# Fitting a minibinder to RsfS

How can a small helical protein cover exposed aromatic and aliphatic side chains while satisfying the acidic groups and backbone atoms around them? This is the problem posed by a site on the ribosomal silencing factor RsfS from Bacteroidota. Burying nonpolar surface is generally favorable, but polar groups that lose their water need new partners.

Target sequence: MRKKDRSTSSLQYSKTGLVIDSIQDKKGEDIVVLNLEHIPDTASNQFIICQADSTTQVRAIANNIIDRLDDEMNEVPYSKEGLDRCEWVLVDYIDTVIHIFTKEKRNFYQLEDLWHDAVMEAIPNIN

Starting binder sequence: MSEEEKRIKFYEEKVAKVKNPKTKEEKQEVINIIKELIALESDELAGFLAELIYVAAKNGLVVDGALPSLLRLKKHKNGYVRQQATTALARLTN

All structures and binding outcomes here are computed predictions, not measurements. Mutations are always in the binder, and each mutant is compared with its parent, the best design so far.

## 1. Arg91→Tyr

What happens when tyrosine replaces Arg91 in helix 5?

Predicted binding is reduced. Arg91 lies against the target's Glu81 and forms a salt bridge with it, whereas the mutant cannot be placed reliably. Loss of the charge pair is a likely cause, and arginine stays.

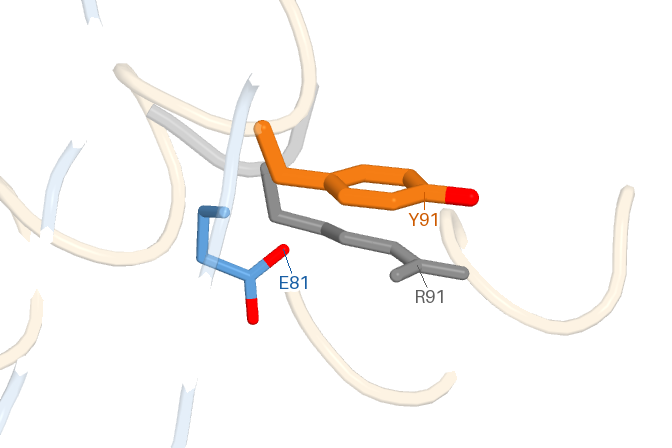
Arg91→Tyr beside target Glu81, with the old side chain gray, the new one orange and target residues blue. Throughout, dashed lines are the polar contacts of just the one model drawn; the discussion ignores those that don't recur across predictions.

## 2. Ala90→Ser

How does adding a hydroxyl to Ala90 in helix 5 affect the design?

The mutant scores below the parent and is dropped. Alanine rests on the target's Trp88 and Leu90, but serine yields no dependable model. A hydroxyl may give up water here without finding a partner.

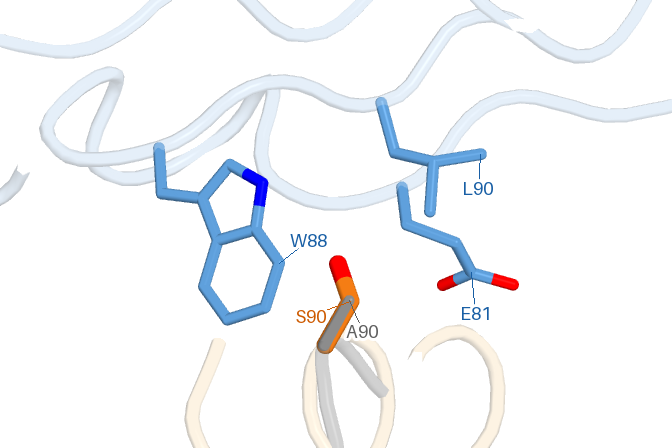
Ala90→Ser with target Glu81, Trp88 and Leu90.

## 3. Ala90→Val

What does valine do at the same position?

Predicted binding is improved. Valine keeps the contacts with target Trp88 and Leu90 and also reaches Glu81. Its branched, nonpolar side chain probably fills the space over these strands more completely. This mutant becomes the parent.

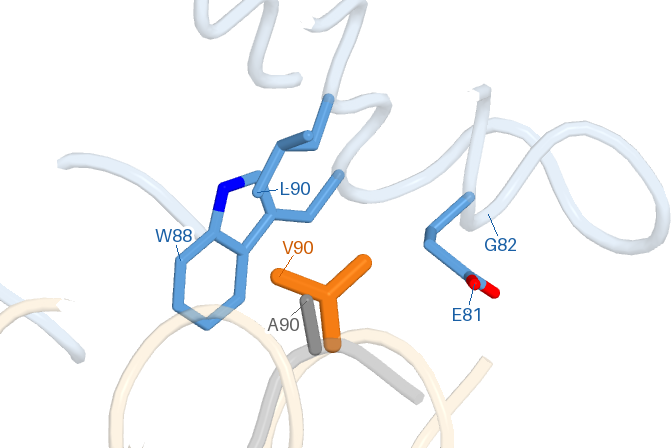
Ala90→Val with target Glu81, Gly82, Trp88 and Leu90.

## 4. Thr93→Ile

What follows from exchanging Thr93, late in helix 5, for isoleucine?

Predicted affinity is lower. Threonine only grazes the target's Arg85 and Tyr109, while isoleucine settles against Trp88 and Tyr109. The added nonpolar contact looks favorable and does not explain the decline. The parent is retained.

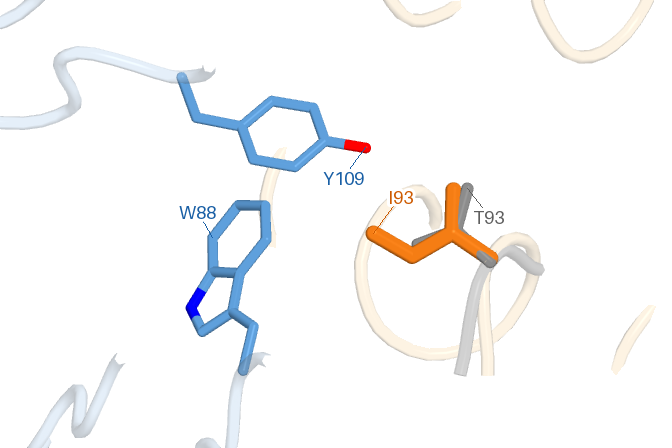
Thr93→Ile with target Trp88 and Tyr109.

## 5. Gln83→Met

How does methionine compare with Gln83 in helix 5?

The mutation is predicted to be roughly neutral and is not kept. Glutamine hydrogen-bonds to the target's Ser44 and Ala43 backbone. Methionine gives up those bonds but preserves the packing against target Phe47 and Trp115.

Elsewhere, binder Leu71, Tyr80 and Thr93 gain interactions with target Tyr109, Asp41 and Lys105, respectively, while binder Arg91 loses its packing against Glu81. Gains and losses may cancel.

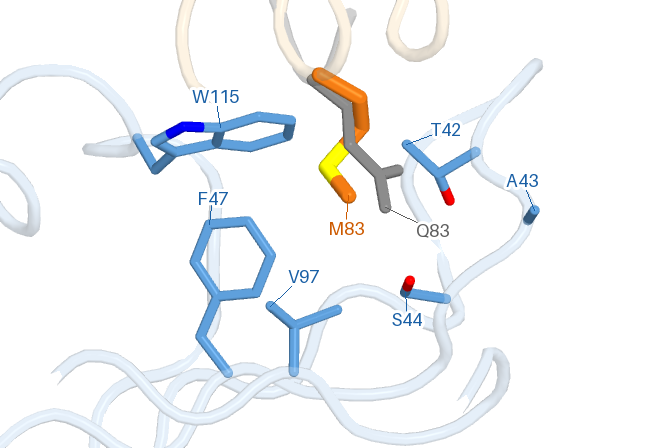
Gln83→Met with target Ala43, Ser44, Phe47 and Trp115.

## 6. Thr86→Arg

What is the effect of arginine in place of Thr86, midway along helix 5?

Predicted binding is greatly reduced. The compact threonine sits against target Trp88, and with arginine no convincing complex emerges. A long, charged side chain is probably hard to accommodate on this aromatic surface. Threonine remains.

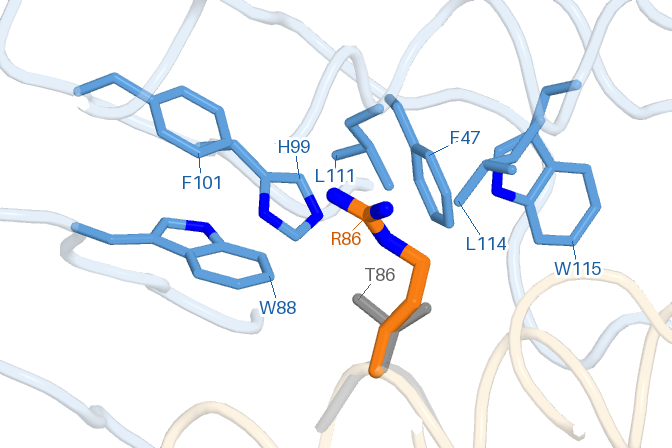
Thr86→Arg laid onto the parent's pose, with target Phe47, Trp88, His99, Leu111 and Trp115.

## 7. Arg91→Thr

How does the design respond to a short, polar residue at position 91?

It scores below the parent, so Arg91 stays. Threonine hydrogen-bonds to target Glu81 in place of arginine's packing and salt bridge. Binder Lys58 picks up a salt bridge to Glu81, and binder Tyr80 a backbone hydrogen bond to target Asp41, but these apparently do not compensate. Together with the tyrosine result, this suggests that a positive charge at position 91 matters.

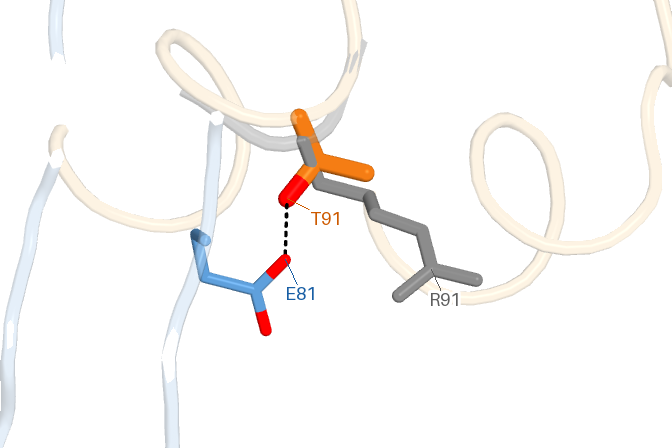
Arg91→Thr beside target Glu81.

## 8. Asn94→Met

What happens when the terminal loop residue, Asn94, becomes methionine?

The mutation is predicted to be strongly deleterious and is discarded. Asparagine touches target Gly82 and hydrogen-bonds to the Trp88 backbone. Methionine lacks the side-chain amide, which may be why its complex cannot be modelled with confidence.

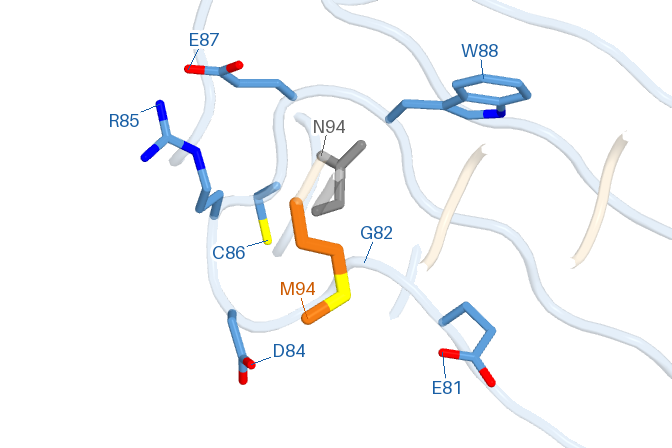
Asn94→Met with target Gly82, Asp84, Arg85 and Trp88.

## 9. Val90→Trp

How does tryptophan fare at position 90?

Predicted affinity is much lower. Valine fits against the target's Glu81, Trp88 and Leu90, whereas the tryptophan mutant has no well-defined placement. The indole is probably too bulky for the space, and valine is retained.

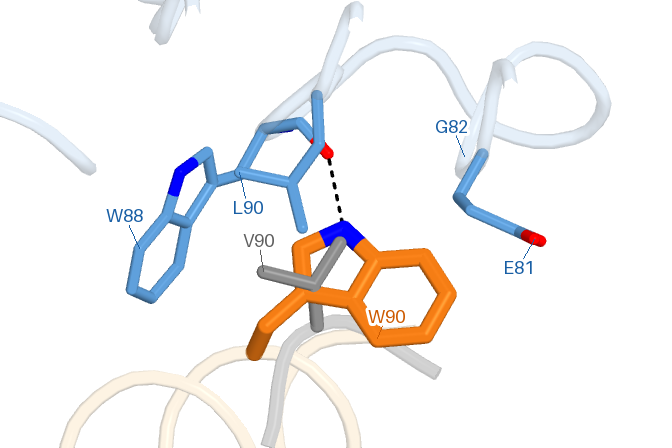
Val90→Trp with target Glu81, Gly82, Trp88 and Leu90.

## 10. Val90→Lys

And what of lysine in the same place?

This mutant scores far below the parent and is set aside. Lysine could in principle pair with target Glu81, but no reliable structure supports that. Burying a charge where valine meets target Trp88 and Leu90 is plausibly too costly.

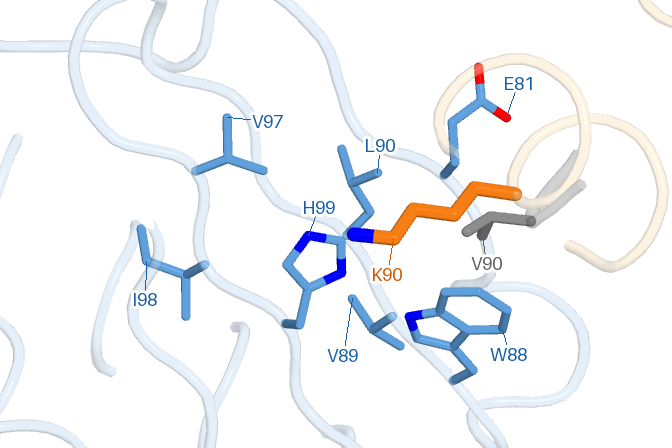
Val90→Lys laid onto the parent's pose, with target Glu81, Trp88, Leu90, Val97 and His99.

## 11. Arg82→Lys/Arg91→Ile/Asn94→Thr

What comes of changing two helix 5 arginines and the terminal residue together?

Predicted binding is reduced, and none of the mutations is kept. In the parent, Arg82 lies on target Trp115 and pairs with Asp117, Arg91 pairs with target Glu81, and Asn94 bonds to the target's Trp88 backbone. The mutant's placement is uncertain, and the loss cannot be assigned to any one mutation.

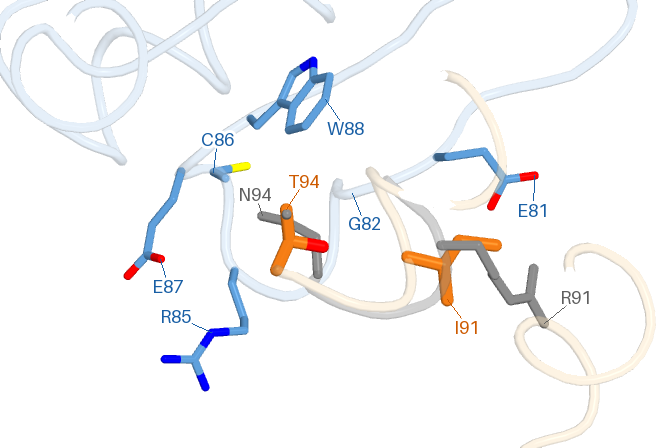
Arg91→Ile/Asn94→Thr with target Glu81, Gly82, Arg85 and Trp88.

## 12. Tyr80→Ser

What changes when serine replaces Tyr80, early in helix 5?

Predicted binding is essentially unchanged. Serine still contacts target Asp41, and their backbones form a hydrogen bond, while binder Gln83 loses its bond to the target's Ala43 backbone. The aromatic ring seems dispensable, though the parent keeps it.

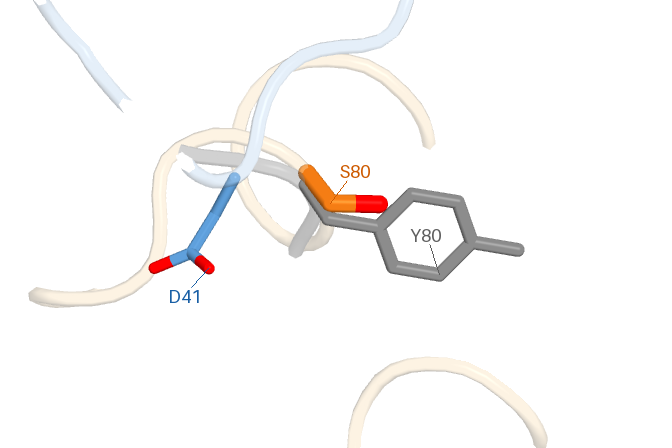
Tyr80→Ser beside target Asp41.

## 13. Asn94→Gln

What does an extra methylene do at position 94?

Predicted affinity is higher. Glutamine preserves the contact with target Gly82 and the hydrogen bond to the Trp88 backbone, and adds packing against Trp88. The extra length probably brings more contact without sacrificing the amide. Gln94 joins Val90 in the new parent.

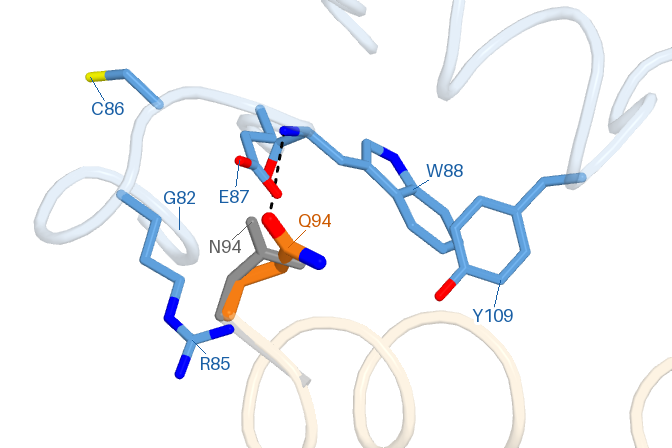
Asn94→Gln with target Gly82, Arg85, Trp88 and Tyr109.

## 14. Gln94→Val

How does valine compare with this glutamine?

It scores far below the parent and is dropped. The contacts with target Gly82 and Trp88 give way to a hydrogen bond from valine's backbone to Arg85. Binder Thr87 and Arg91 also lose their packing against target Leu90 and Glu81. New backbone bonds from binder Gly79 and Tyr80 to target Pro40 and Asp41 apparently cannot offset these losses.

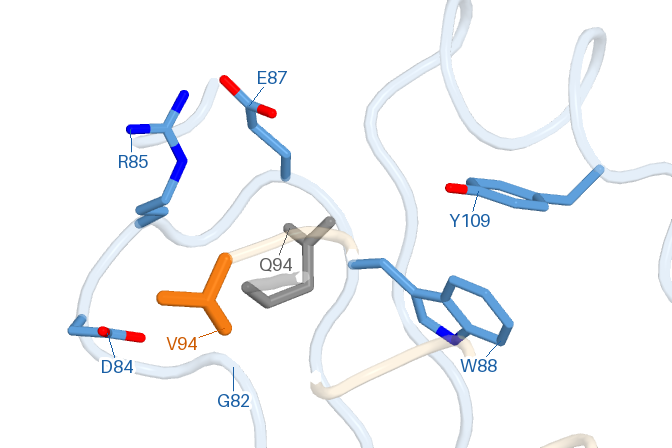
Gln94→Val with target Gly82, Asp84, Arg85 and Trp88.

## 15. Gln94→Leu

What about leucine, which is closer to glutamine in size?

Predicted binding is sharply reduced, and no trustworthy complex shows what replaces the contacts with target Gly82 and Trp88. Methionine, valine and leucine all fare poorly here, suggesting that this position needs a hydrogen-bonding side chain. Glutamine stays.

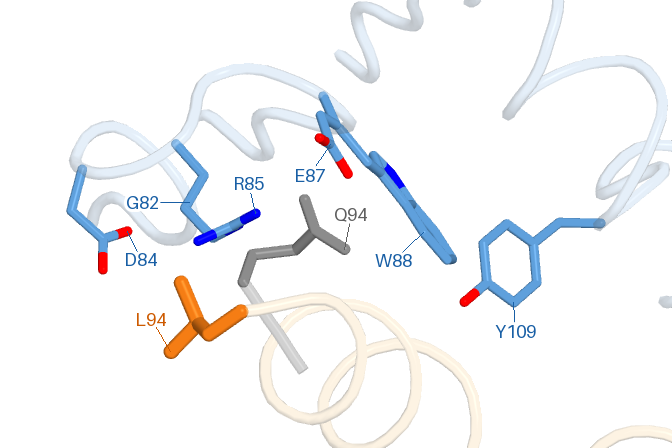
Gln94→Leu with target Gly82, Asp84, Arg85 and Trp88.

## 16. Leu89→Val

What is the result of shortening Leu89 in helix 5 to valine?

The mutation is predicted to be deleterious. Leucine lies against the target's Trp88 and Tyr109, which valine scarcely reaches. The shorter side chain probably leaves these rings less well covered, and leucine is retained.

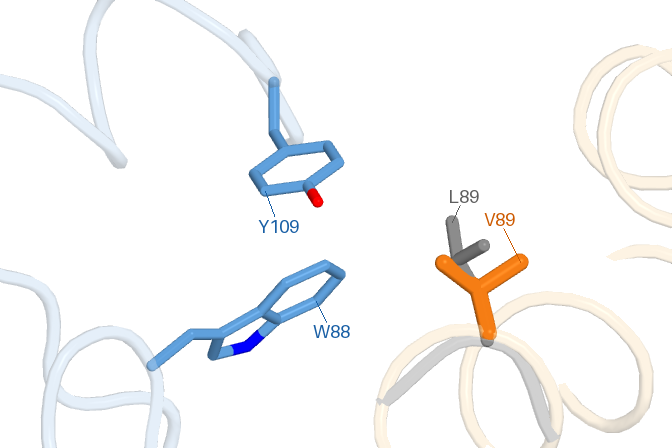
Leu89→Val with target Trp88 and Tyr109.

## 17. Leu52→Phe/Thr86→Ala/Val90→Ala

How does a phenylalanine in helix 3 combine with two alanines in helix 5?

Predicted affinity is much lower, and the parent stands. Leu52 has no consistent target contact, while Thr86 and Val90 both meet target Trp88. The mutant gives no reliable arrangement. Reversing the beneficial Ala90→Val probably contributes, but the other mutations' effects cannot be separated.

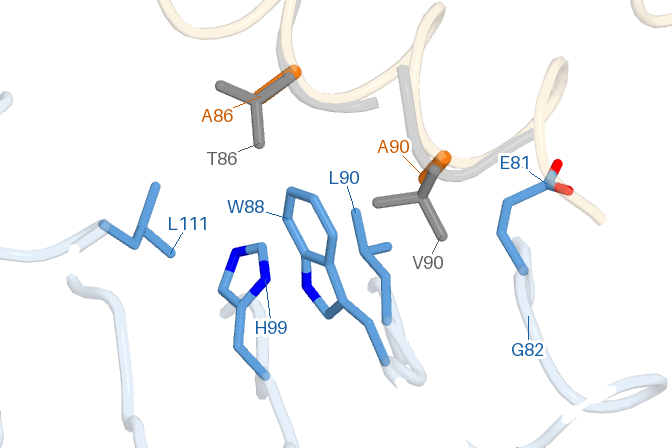
Thr86→Ala/Val90→Ala laid onto the parent's pose, with target Glu81, Trp88, Leu90 and His99.

## 18. Leu67→Tyr/Lys74→Leu/Thr93→Ile

What happens when two helix 4 mutations accompany isoleucine at position 93?

Predicted binding is greatly improved, and all three mutations are carried forward. Leu67 makes no lasting target contact, but tyrosine hydrogen-bonds to target Tyr109. Leu74 rests on target Leu114 as lysine does, perhaps offering a better nonpolar match. Ile93 only brushes target Arg85, Trp88 and Tyr109.

Elsewhere, binder Lys75 gains contact with target Leu114, and binder Asn78 and Tyr80 gain interactions with Asp41. Binder Thr87 loses its contact with target Leu90, and Gln94 its packing and hydrogen bond with Trp88. Since Thr93→Ile alone is deleterious in an earlier parent, the helix 4 mutations are the likelier source of the gain, though neither is tested separately.

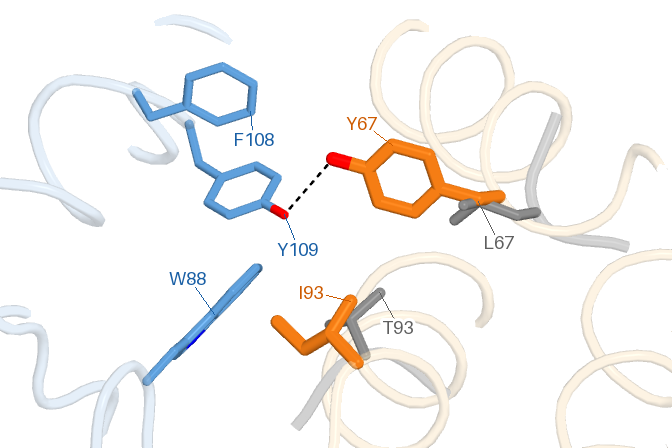
Leu67→Tyr/Thr93→Ile with target Trp88, Phe108 and Tyr109.

## 19. Val90→Phe

How does phenylalanine at position 90 perform in this parent?

The mutant scores far below it and is not kept. Phenylalanine retains valine's target partners and adds Gly82, while binder Ile93 gains packing against target Trp88. However, binder Tyr67, Lys75 and Asn78 lose their interactions with target Tyr109, Leu114 and Asp41. The ring may shift the binder out of position, consistent with tryptophan being too large here.

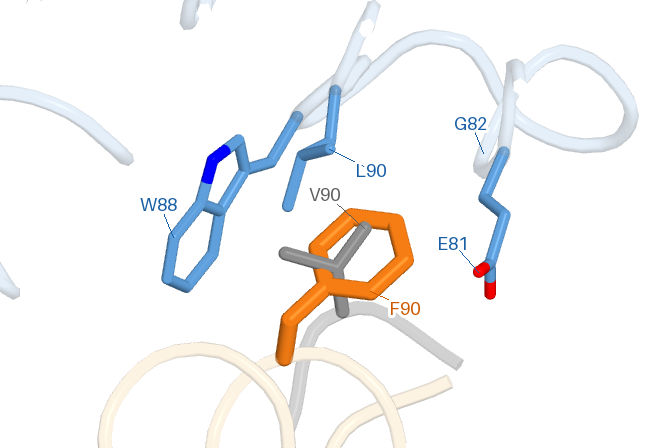
Val90→Phe with target Glu81, Gly82, Trp88 and Leu90.

## What the target wants from a binder

The best design is mutant 18, which carries Leu67→Tyr/Lys74→Leu/Ala90→Val/Thr93→Ile/Asn94→Gln and scores far above the starting binder.

Final sequence: MSEEEKRIKFYEEKVAKVKNPKTKEEKQEVINIIKELIALESDELAGFLAELIYVAAKNGLVVDGAYPSLLRLLKHKNGYVRQQATTALVRLIQ

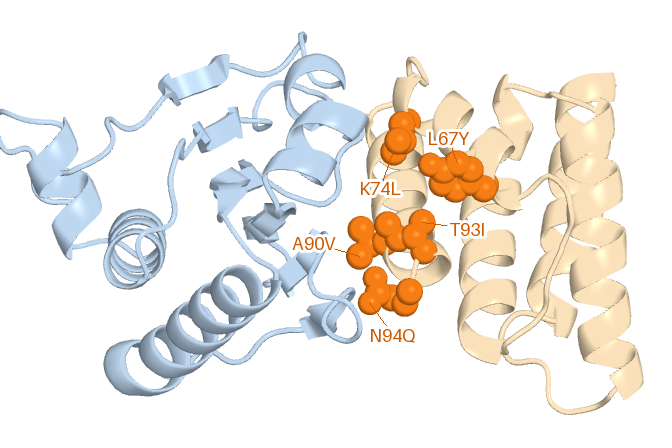
The final complex, with the target pale blue, the binder pale orange and side chains that differ from the start as orange spheres.

The predictions favor a helix 5 fitted closely around the target's Trp88, with compact threonine at binder position 86, leucine's reach at 89 and a small, branched hydrophobe at 90. Around this core, they favor Arg91 opposite target Glu81 and an amide, preferably glutamine, at 94. In the final model, Gln94 hydrogen-bonds to the backbone of target Asp84 and Arg85.

Binder Arg82 and Gln83 cover target Trp115, with Arg82 also pairing with Asp117, and binder Tyr54 bonds to target Glu81. Methionine is tolerated at 83, as is serine at 80. On helix 4, Tyr67 and Leu74 face target Tyr109 and Leu114 and are favored as a set with Ile93.

The predictions disfavor serine, lysine or large aromatics at 90, arginine at 86, shortening at 89, loss of charge at 91 and hydrophobic side chains at 94.